Biochemist: Which surface of the DUF3060 domain-containing protein from Tahibacter sp. does this nanobody cover?

The target is: MPARAGTLTDPATGATCTDRQDVLITRDDFRLVLDGVCGKVTIRASKGSLNVDEVTSIQVVGSGVTVLNQKVGTLTVEGSNNMLNMTEVGEAIVAGDNNTLLGDAYGRVHFRGKNNTVNSSNKPETVDEGSGNRVM

The starting binder is: QVQLQESGGGLVQAGGSLRLSCAASGSISRLLTMDWDRQAPGKQRELVATIASFGITYYADSVKGRFTISRDNAKNTVYLQMNSLKPEDTAVYYCNADVLLDDGGEADYWGQGTQVTVSS

This is the structural model for those sequences.
């Protein structure tokens, strides 16, 4: 199925999502600040940073990525060595390794990878199918 | 090896109701974010409703108050209850889901679509 009309692919920093537009980031070494409320944000690129306020979902396929986010329904981290500086996360699925997830509130955390850390202000429901993972 | 199958479409008089279903099958650990899109003849595909984990929902303005998205995680099924239907709701409705696979992967899947036709 082709992308939904209005998908922002590798947008310039300062771009605005409207009506929950999806975002696709494919170029390494990105530095992006997005405004508005986005739909599905997919980061296939590595070694970059994204600041985005409210989104339906974030998928981090790349590695060495930093994300700042205030509100997301589902966060999926497939890559490794990522820093997720979140606030409110409905559910986080961590399939990669050596990822650090910070935030105020996680509803559920599901580990499938290794040596990941979640440091949240609340105590989330946790499923750990991996190894070496910590919820602090 | 995941398939999404929509059902529940059909012909209905304006003011009527329909309930669409989208059942997922295959090697599925869990459904994550699930959407209903629609495409009317000659128009671009648009998001109608979304339901994320923990029941967070979004509705397009054109359907707010008339449509309700819901999910049954035990059956890997998402629903769209469509009330007070208008001729403008005539479209092919598509289900989309982000799926967490049993083998640890995550992938995006689409159904084949179900026709909804609302007559005046």
């Amino acid at each position: 199925m082709p992308a939904r009309a209005g998908t922002l692919t590798d947008p310039a920093t300062g771009a605005t999502c409207t009506d929950r537009q999806d975002v696709l980031i494919t170029r390494d070494d990105f530095r992006l600040v997005l405004d508005g409320v986005c739909g599905k944000v997919t980061i296939r690129a590595s070694k970059g940073s994204l600041n985005v306020d409210e989104v339906t979902s974030i998928q981090v396929v790349g590695s060495g990525v930093t994300v700042l986010n205030q509100k997301v329904g589902t966060l999926t981290v497939e890559g490794s060595n990522n820093m997720l500086n979140m606030t409110e996360v409905g559910e986080a699925i961590v399939a990669g390794d050596n990822n650090t997830l910070l935030g105020d509130a996680y509803g559920r955390v599901h580990f499938r990878g290794k040596n990941n850390t979640v440091n949240s202000s609340n105590k989330p429901e946790t499923v750990d199918e991996g190894s070496g993972n910590r919820v602090m | 090896q995941v398939q999404l199958q929509e059902s529940g479409g059909g012909l209905v008089q304006a003011g009527g109701s329909l309930r669409l279903s989208c059942a997922a099958s295959g090697s599925i650990s869990r459904l994550l974010t699930m959407d209903w899109d629609r495409q009317a003849p000659g128009k671009q595909r648009e998001l109608v409703a979304t339901i994320a984990s923990f029941g967070i929902t979004y509705y397009a303005d054109s359907v707010k108050g008339r449509f309700t998205i819901s999910r049954d995680n035990a059956k890997n099924t998402v629903y769209l209850q469509m009330n007070s239907l208008k001729p403008e709701d005539t479209a092919v409705y598509y289900c989309n889901a982000d799926v967490l696979l049993d083998d640890g992967g995550e992938a995006d899947y689409w159904g084949q679509g179900t026709q909804v036709t609302v007559s005046s």

Structural biologist: It covers strands carrying target K40, T74, E91, I93 and R108, plus loop residues including R4, R20 and R112. Numbering is sequential along each chain, with no antibody scheme. All structures and binding effects here are computed, not measured.

Biochemist: Binder F54, in CDR2, rests against target G107 and R108. Does F to D at position 54 damage binding?

Structural biologist: It does; predicted binding suffers. Aspartate reaches only target G90, and probably cannot replace the ring's nonpolar packing. Our template, the best design so far, changes only when a step improves on it.

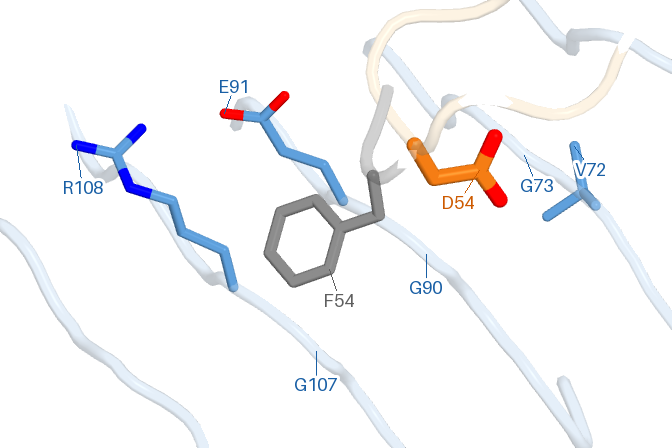
F to D at position 54 near target G90, G107 and R108, with the old side chain gray, the new orange and target residues blue. These views use one predicted model apiece and draw its polar contacts as dashes; some don't hold up in repeat predictions, and the text doesn't count them.

Biochemist: In CDR1, L32 lies against target T74 and I93, while T33 grazes target T56, S57 and T74. Should L to M at position 32 with T to V at position 33 go into affinity maturation?

Structural biologist: No; the pair seems to undermine predicted binding. No reliable pose emerges, so contacts cannot explain the loss.

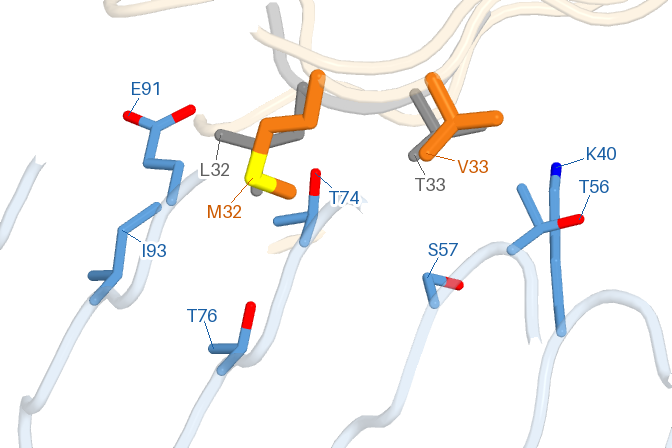
L to M at position 32 and T to V at position 33, near target T56, S57, T74 and I93.

Biochemist: Binder S53, in CDR2, hydrogen-bonds to target T74 and E91. I only have budget for improvements. Does S to I at position 53 qualify?

Structural biologist: It doesn't; predicted binding drops sharply. The binder's placement becomes uncertain, plausibly because isoleucine adds bulk and removes the bonding hydroxyl.

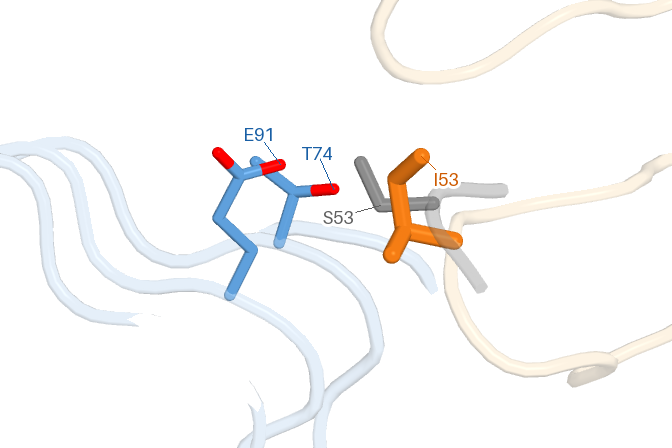
S to I at position 53, near target T74 and E91.

Biochemist: Binder L32 contacts target T74 and I93, and CDR2's I56 skims target G73. Does L to K at position 32 with I to V at position 56 make a weaker binder?

Structural biologist: Yes, a far weaker one in the prediction, with no dependable pose. Burying a charge beside target I93 may be costly, though neither mutation is isolated.

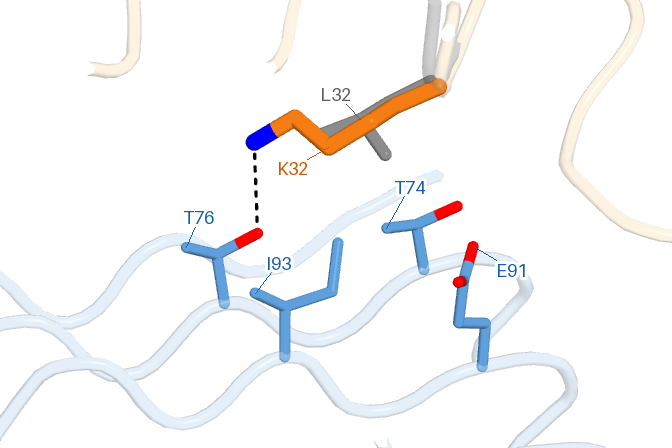
L to K at position 32, near target T74 and I93.

Biochemist: Returning to binder F54, against target G107 and R108, sort F to S at position 54: stronger, weaker or no change.

Structural biologist: Weaker, as modelled. The pose is unresolved, but serine, like aspartate, probably offers too little nonpolar surface.

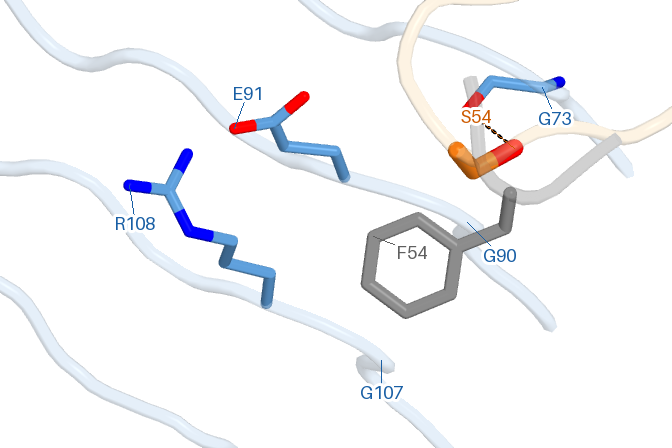
F to S at position 54, near target G107 and R108.

Biochemist: Near that same ring, binder A52 brushes target G73. Assess whether A to D at position 52 with F to M at position 54 damages binding.

Structural biologist: It doesn't; predicted binding improves, and both enter the template. D52 only grazes target G73 and T74, while M54 nestles against target G90, E91 and R108. Flexible methionine may fit better, but the credit cannot be divided.

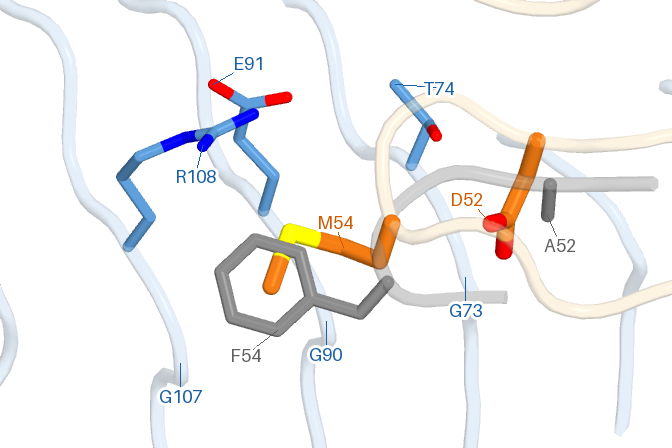
A to D at position 52 and F to M at position 54, near target G73, G90, E91 and R108.

Biochemist: CDR1's D35 forms a salt bridge with target R4, and binder S53 bonds to target T74 and E91. Should D to G at position 35 with S to R at position 53 go forward?

Structural biologist: No; it seems to undermine modelled binding severely. G35 makes no lasting contact. R53 pairs with target E91 but approaches positive R108, and binder M54 loses its packing against that glutamate. Crowding, repulsion and the missing bridge could all contribute.

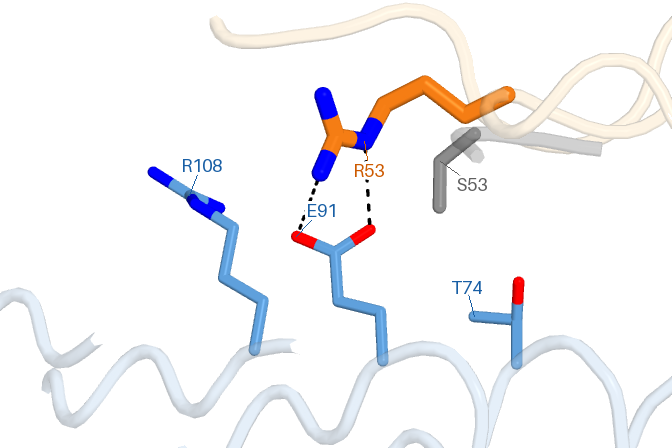
S to R at position 53, near target T74, E91 and R108.

Biochemist: Does S to D at position 53, replacing the hydroxyl bonded to target T74 and E91, qualify for my budget?

Structural biologist: It doesn't; computed binding falls steeply. There is no trustworthy pose, perhaps because aspartate repels target E91.

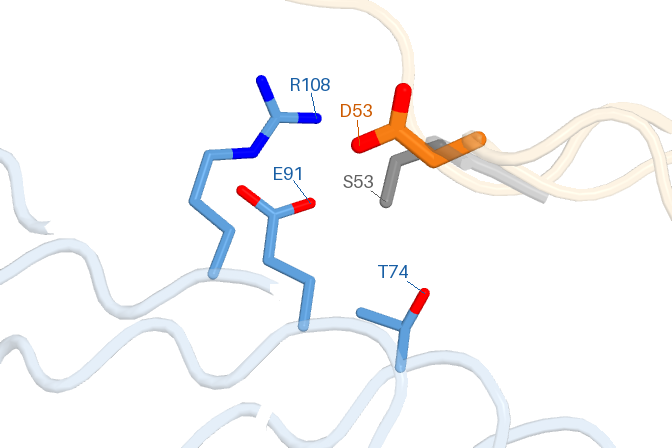
S to D at position 53, near target T74, E91 and R108.

Biochemist: At that same contact with target T74 and E91, I wonder whether S to T at position 53 makes a weaker binder.

Structural biologist: Not weaker; predicted stronger, in fact, so it joins the template. T53 keeps the hydrogen bond to target E91, and its backbone bonds to target R108. Threonine retains a small hydroxyl group, and its methyl may steady the loop.

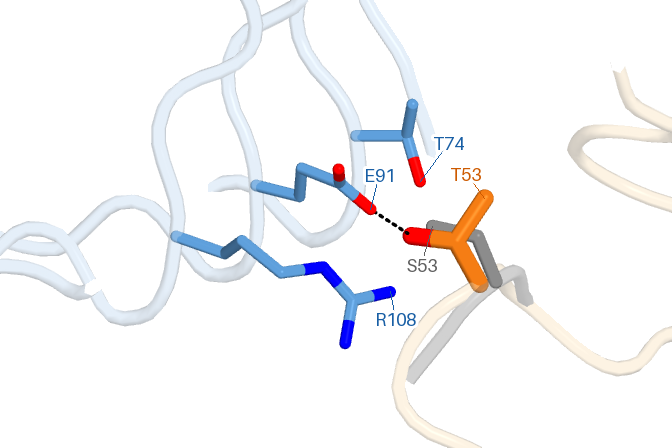
S to T at position 53, near target T74, E91 and R108.

Biochemist: In CDR3, D98 forms a salt bridge with target K40. Which bin for D to S at position 98: stronger, weaker or unchanged?

Structural biologist: Stronger, by prediction, and the template takes it. S98 hydrogen-bonds to target K40, while binder E106 gains a salt bridge to that lysine and a backbone bond to target Q59. Some framework contacts lapse, but removing one acid may free the lysine for another.

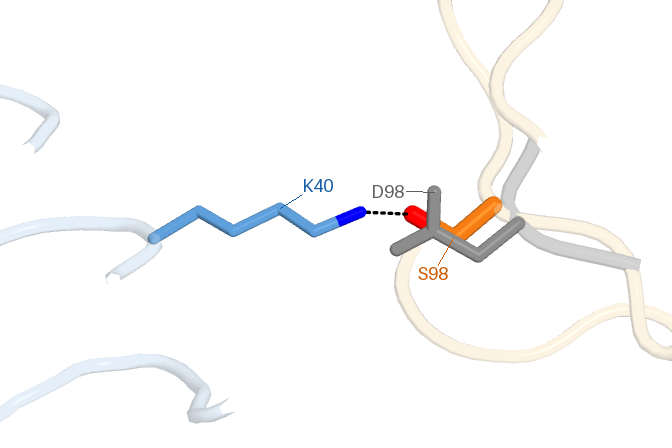
D to S at position 98, near target K40.

Biochemist: Template T53 now bonds to target T74, E91 and R108, and CDR2's Y58 leans on target R20. Does T to S at position 53 with Y to S at position 58 damage binding?

Structural biologist: It does; modelled binding suffers. S53 lacks the backbone bond to target R108, S58 hardly reaches target R20, and framework R45 and Y94 leave target M1. Either mutation could be responsible.

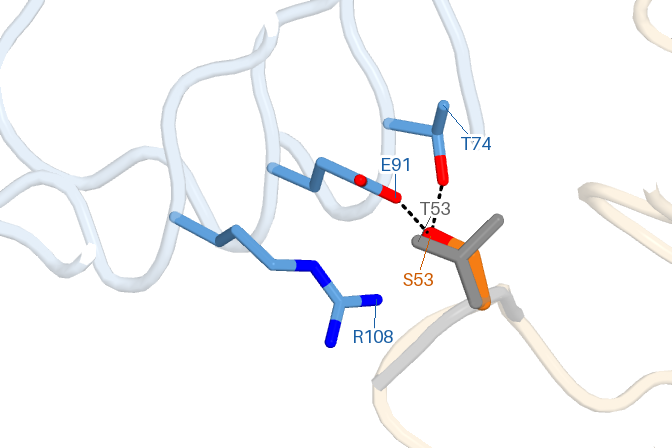
T to S at position 53, near target T74, E91 and R108.

Biochemist: CDR3's G105 just brushes target E78. Should G to Y at position 105 go into maturation?

Structural biologist: No; it seems to cut predicted binding drastically. Y105 packs against and hydrogen-bonds to target R112, but binder T53 and M54 lose contacts with target E91. Accommodating the ring may disturb CDR2's fit.

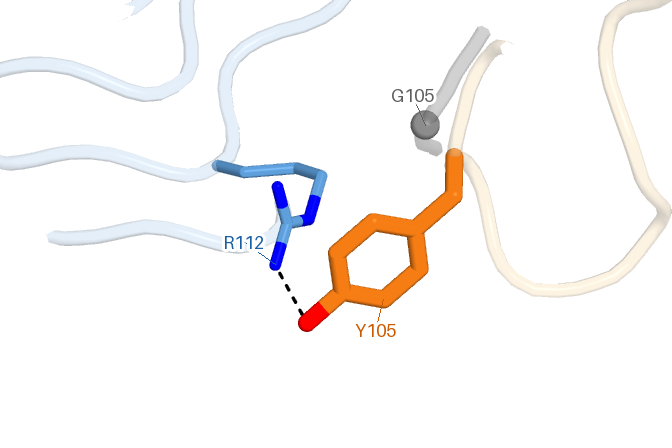
G to Y at position 105 near target R112, with the old binder laid onto the new pose.

Biochemist: CDR1's S29 grazes target R112, and binder Y58 rests on target R20. Does S to R at position 29 with Y to W at position 58 earn my budget?

Structural biologist: It doesn't; expected binding goes far down. R29 bridges to target E129 and W58 covers target D19 and R20, but the pose shifts. Binder L32 leaves target I93, and T53 and M54 lose contacts with target E91, which probably outweighs the gains.

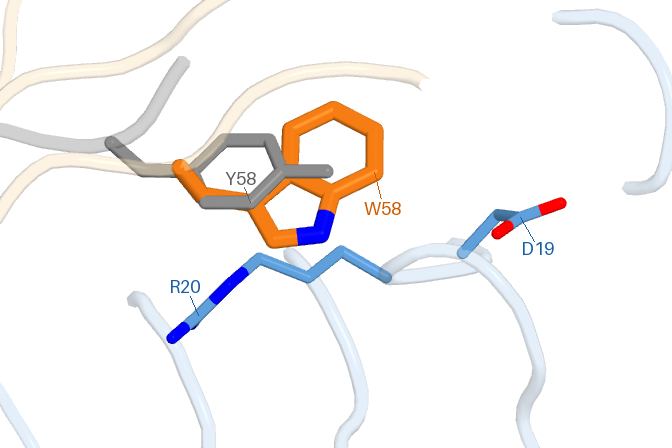
Y to W at position 58, near target D19 and R20.

Biochemist: CDR1's R30 bridges to target E91 near R108, and binder G105 skims target E78. Does R to K at position 30 with G to Y at position 105 weaken the binder?

Structural biologist: Yes, it is predicted weaker. K30 keeps the bridge and Y105 now meets target E78, but binder E106 loses its backbone bond to target Q59 and its packing against T76. Tyrosine is the likelier cause, since it hurts alone.

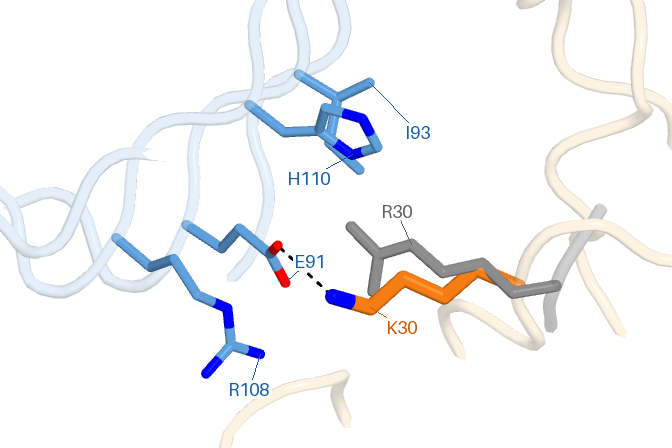
R to K at position 30, near target E91 and R108.

Biochemist: Binder D35 still bridges to target R4. Sort D to S at position 35: stronger, weaker or no change.

Structural biologist: Stronger, as computed, so this becomes the template. S35 hydrogen-bonds to target R4, framework W110 gains packing there, and binder D108 settles against target K40, although binder L100 and E106 lose some packing. Serine may let its neighbours fit better while still holding the arginine.

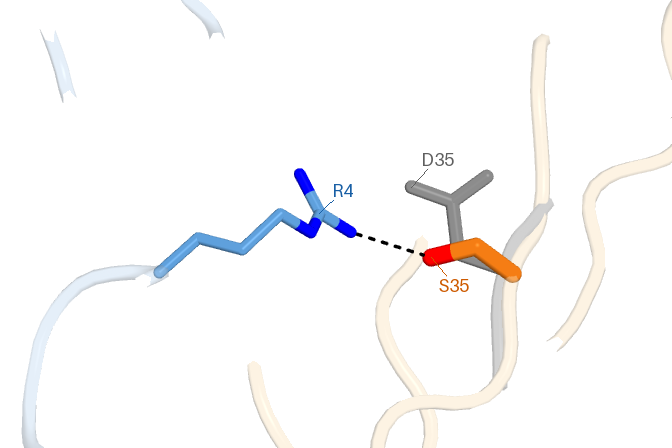
D to S at position 35, near target R4.

Biochemist: Assess whether S to F at position 35, replacing that hydrogen-bond partner of target R4, damages binding.

Structural biologist: It does; predicted binding suffers. F35 only skims target R4 and T56, suggesting that bulk cannot replace the polar bond.

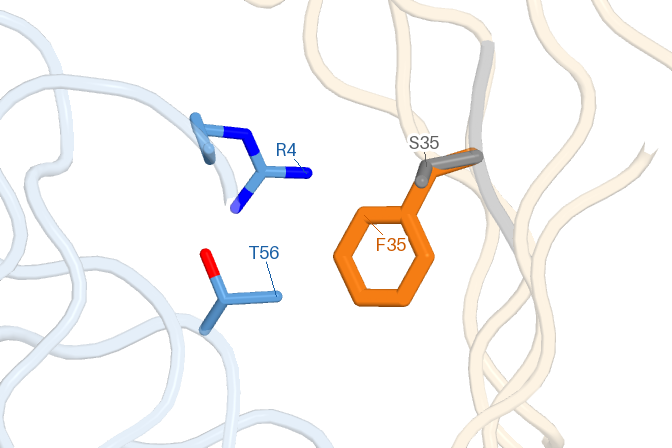
S to F at position 35, near target R4 and T56.

Biochemist: Which design is best overall?

Structural biologist: The template carrying S35, D52, T53, M54 and S98. It is predicted to bind far better than the start, with a confidently modelled interface.

Its sequence is: QVQLQESGGGLVQAGGSLRLSCAASGSISRLLTMSWDRQAPGKQRELVATIDTMGITYYADSVKGRFTISRDNAKNTVYLQMNSLKPEDTAVYYCNASVLLDDGGEADYWGQGTQVTVSS

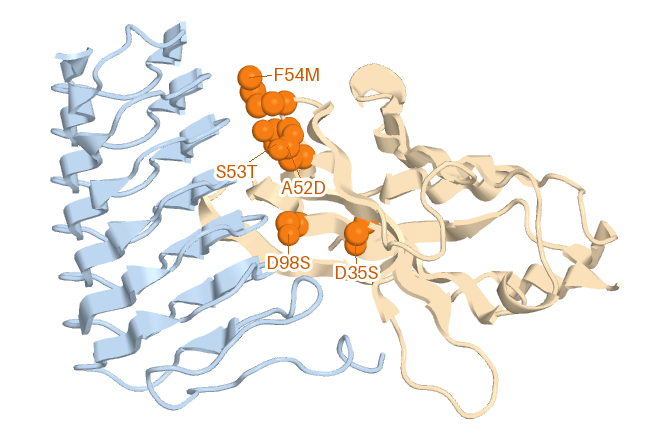
The final complex, target pale blue and binder pale orange, with side chains that differ from the start as orange spheres.

Biochemist: What does this target want from a binder?

Structural biologist: The predictions favor surrounding target E91 with a positive charge at binder position 30, a small hydroxyl side chain at 53, preferably threonine, and a nonpolar one at 54, where methionine succeeds alongside D52. They favor keeping binder L32 on target I93 and binder Y58 on target R20.

Target R4 and K40 seem best served by serines at binder positions 35 and 98, with binder D37 bridging to the arginine and E106 and D108 to the lysine.

The predictions disfavor bulk or charge at binder position 53, small polar residues at 54, phenylalanine at 35 and tyrosine at 105. New contacts at the rim appear not to repay a loosened grip on target E91.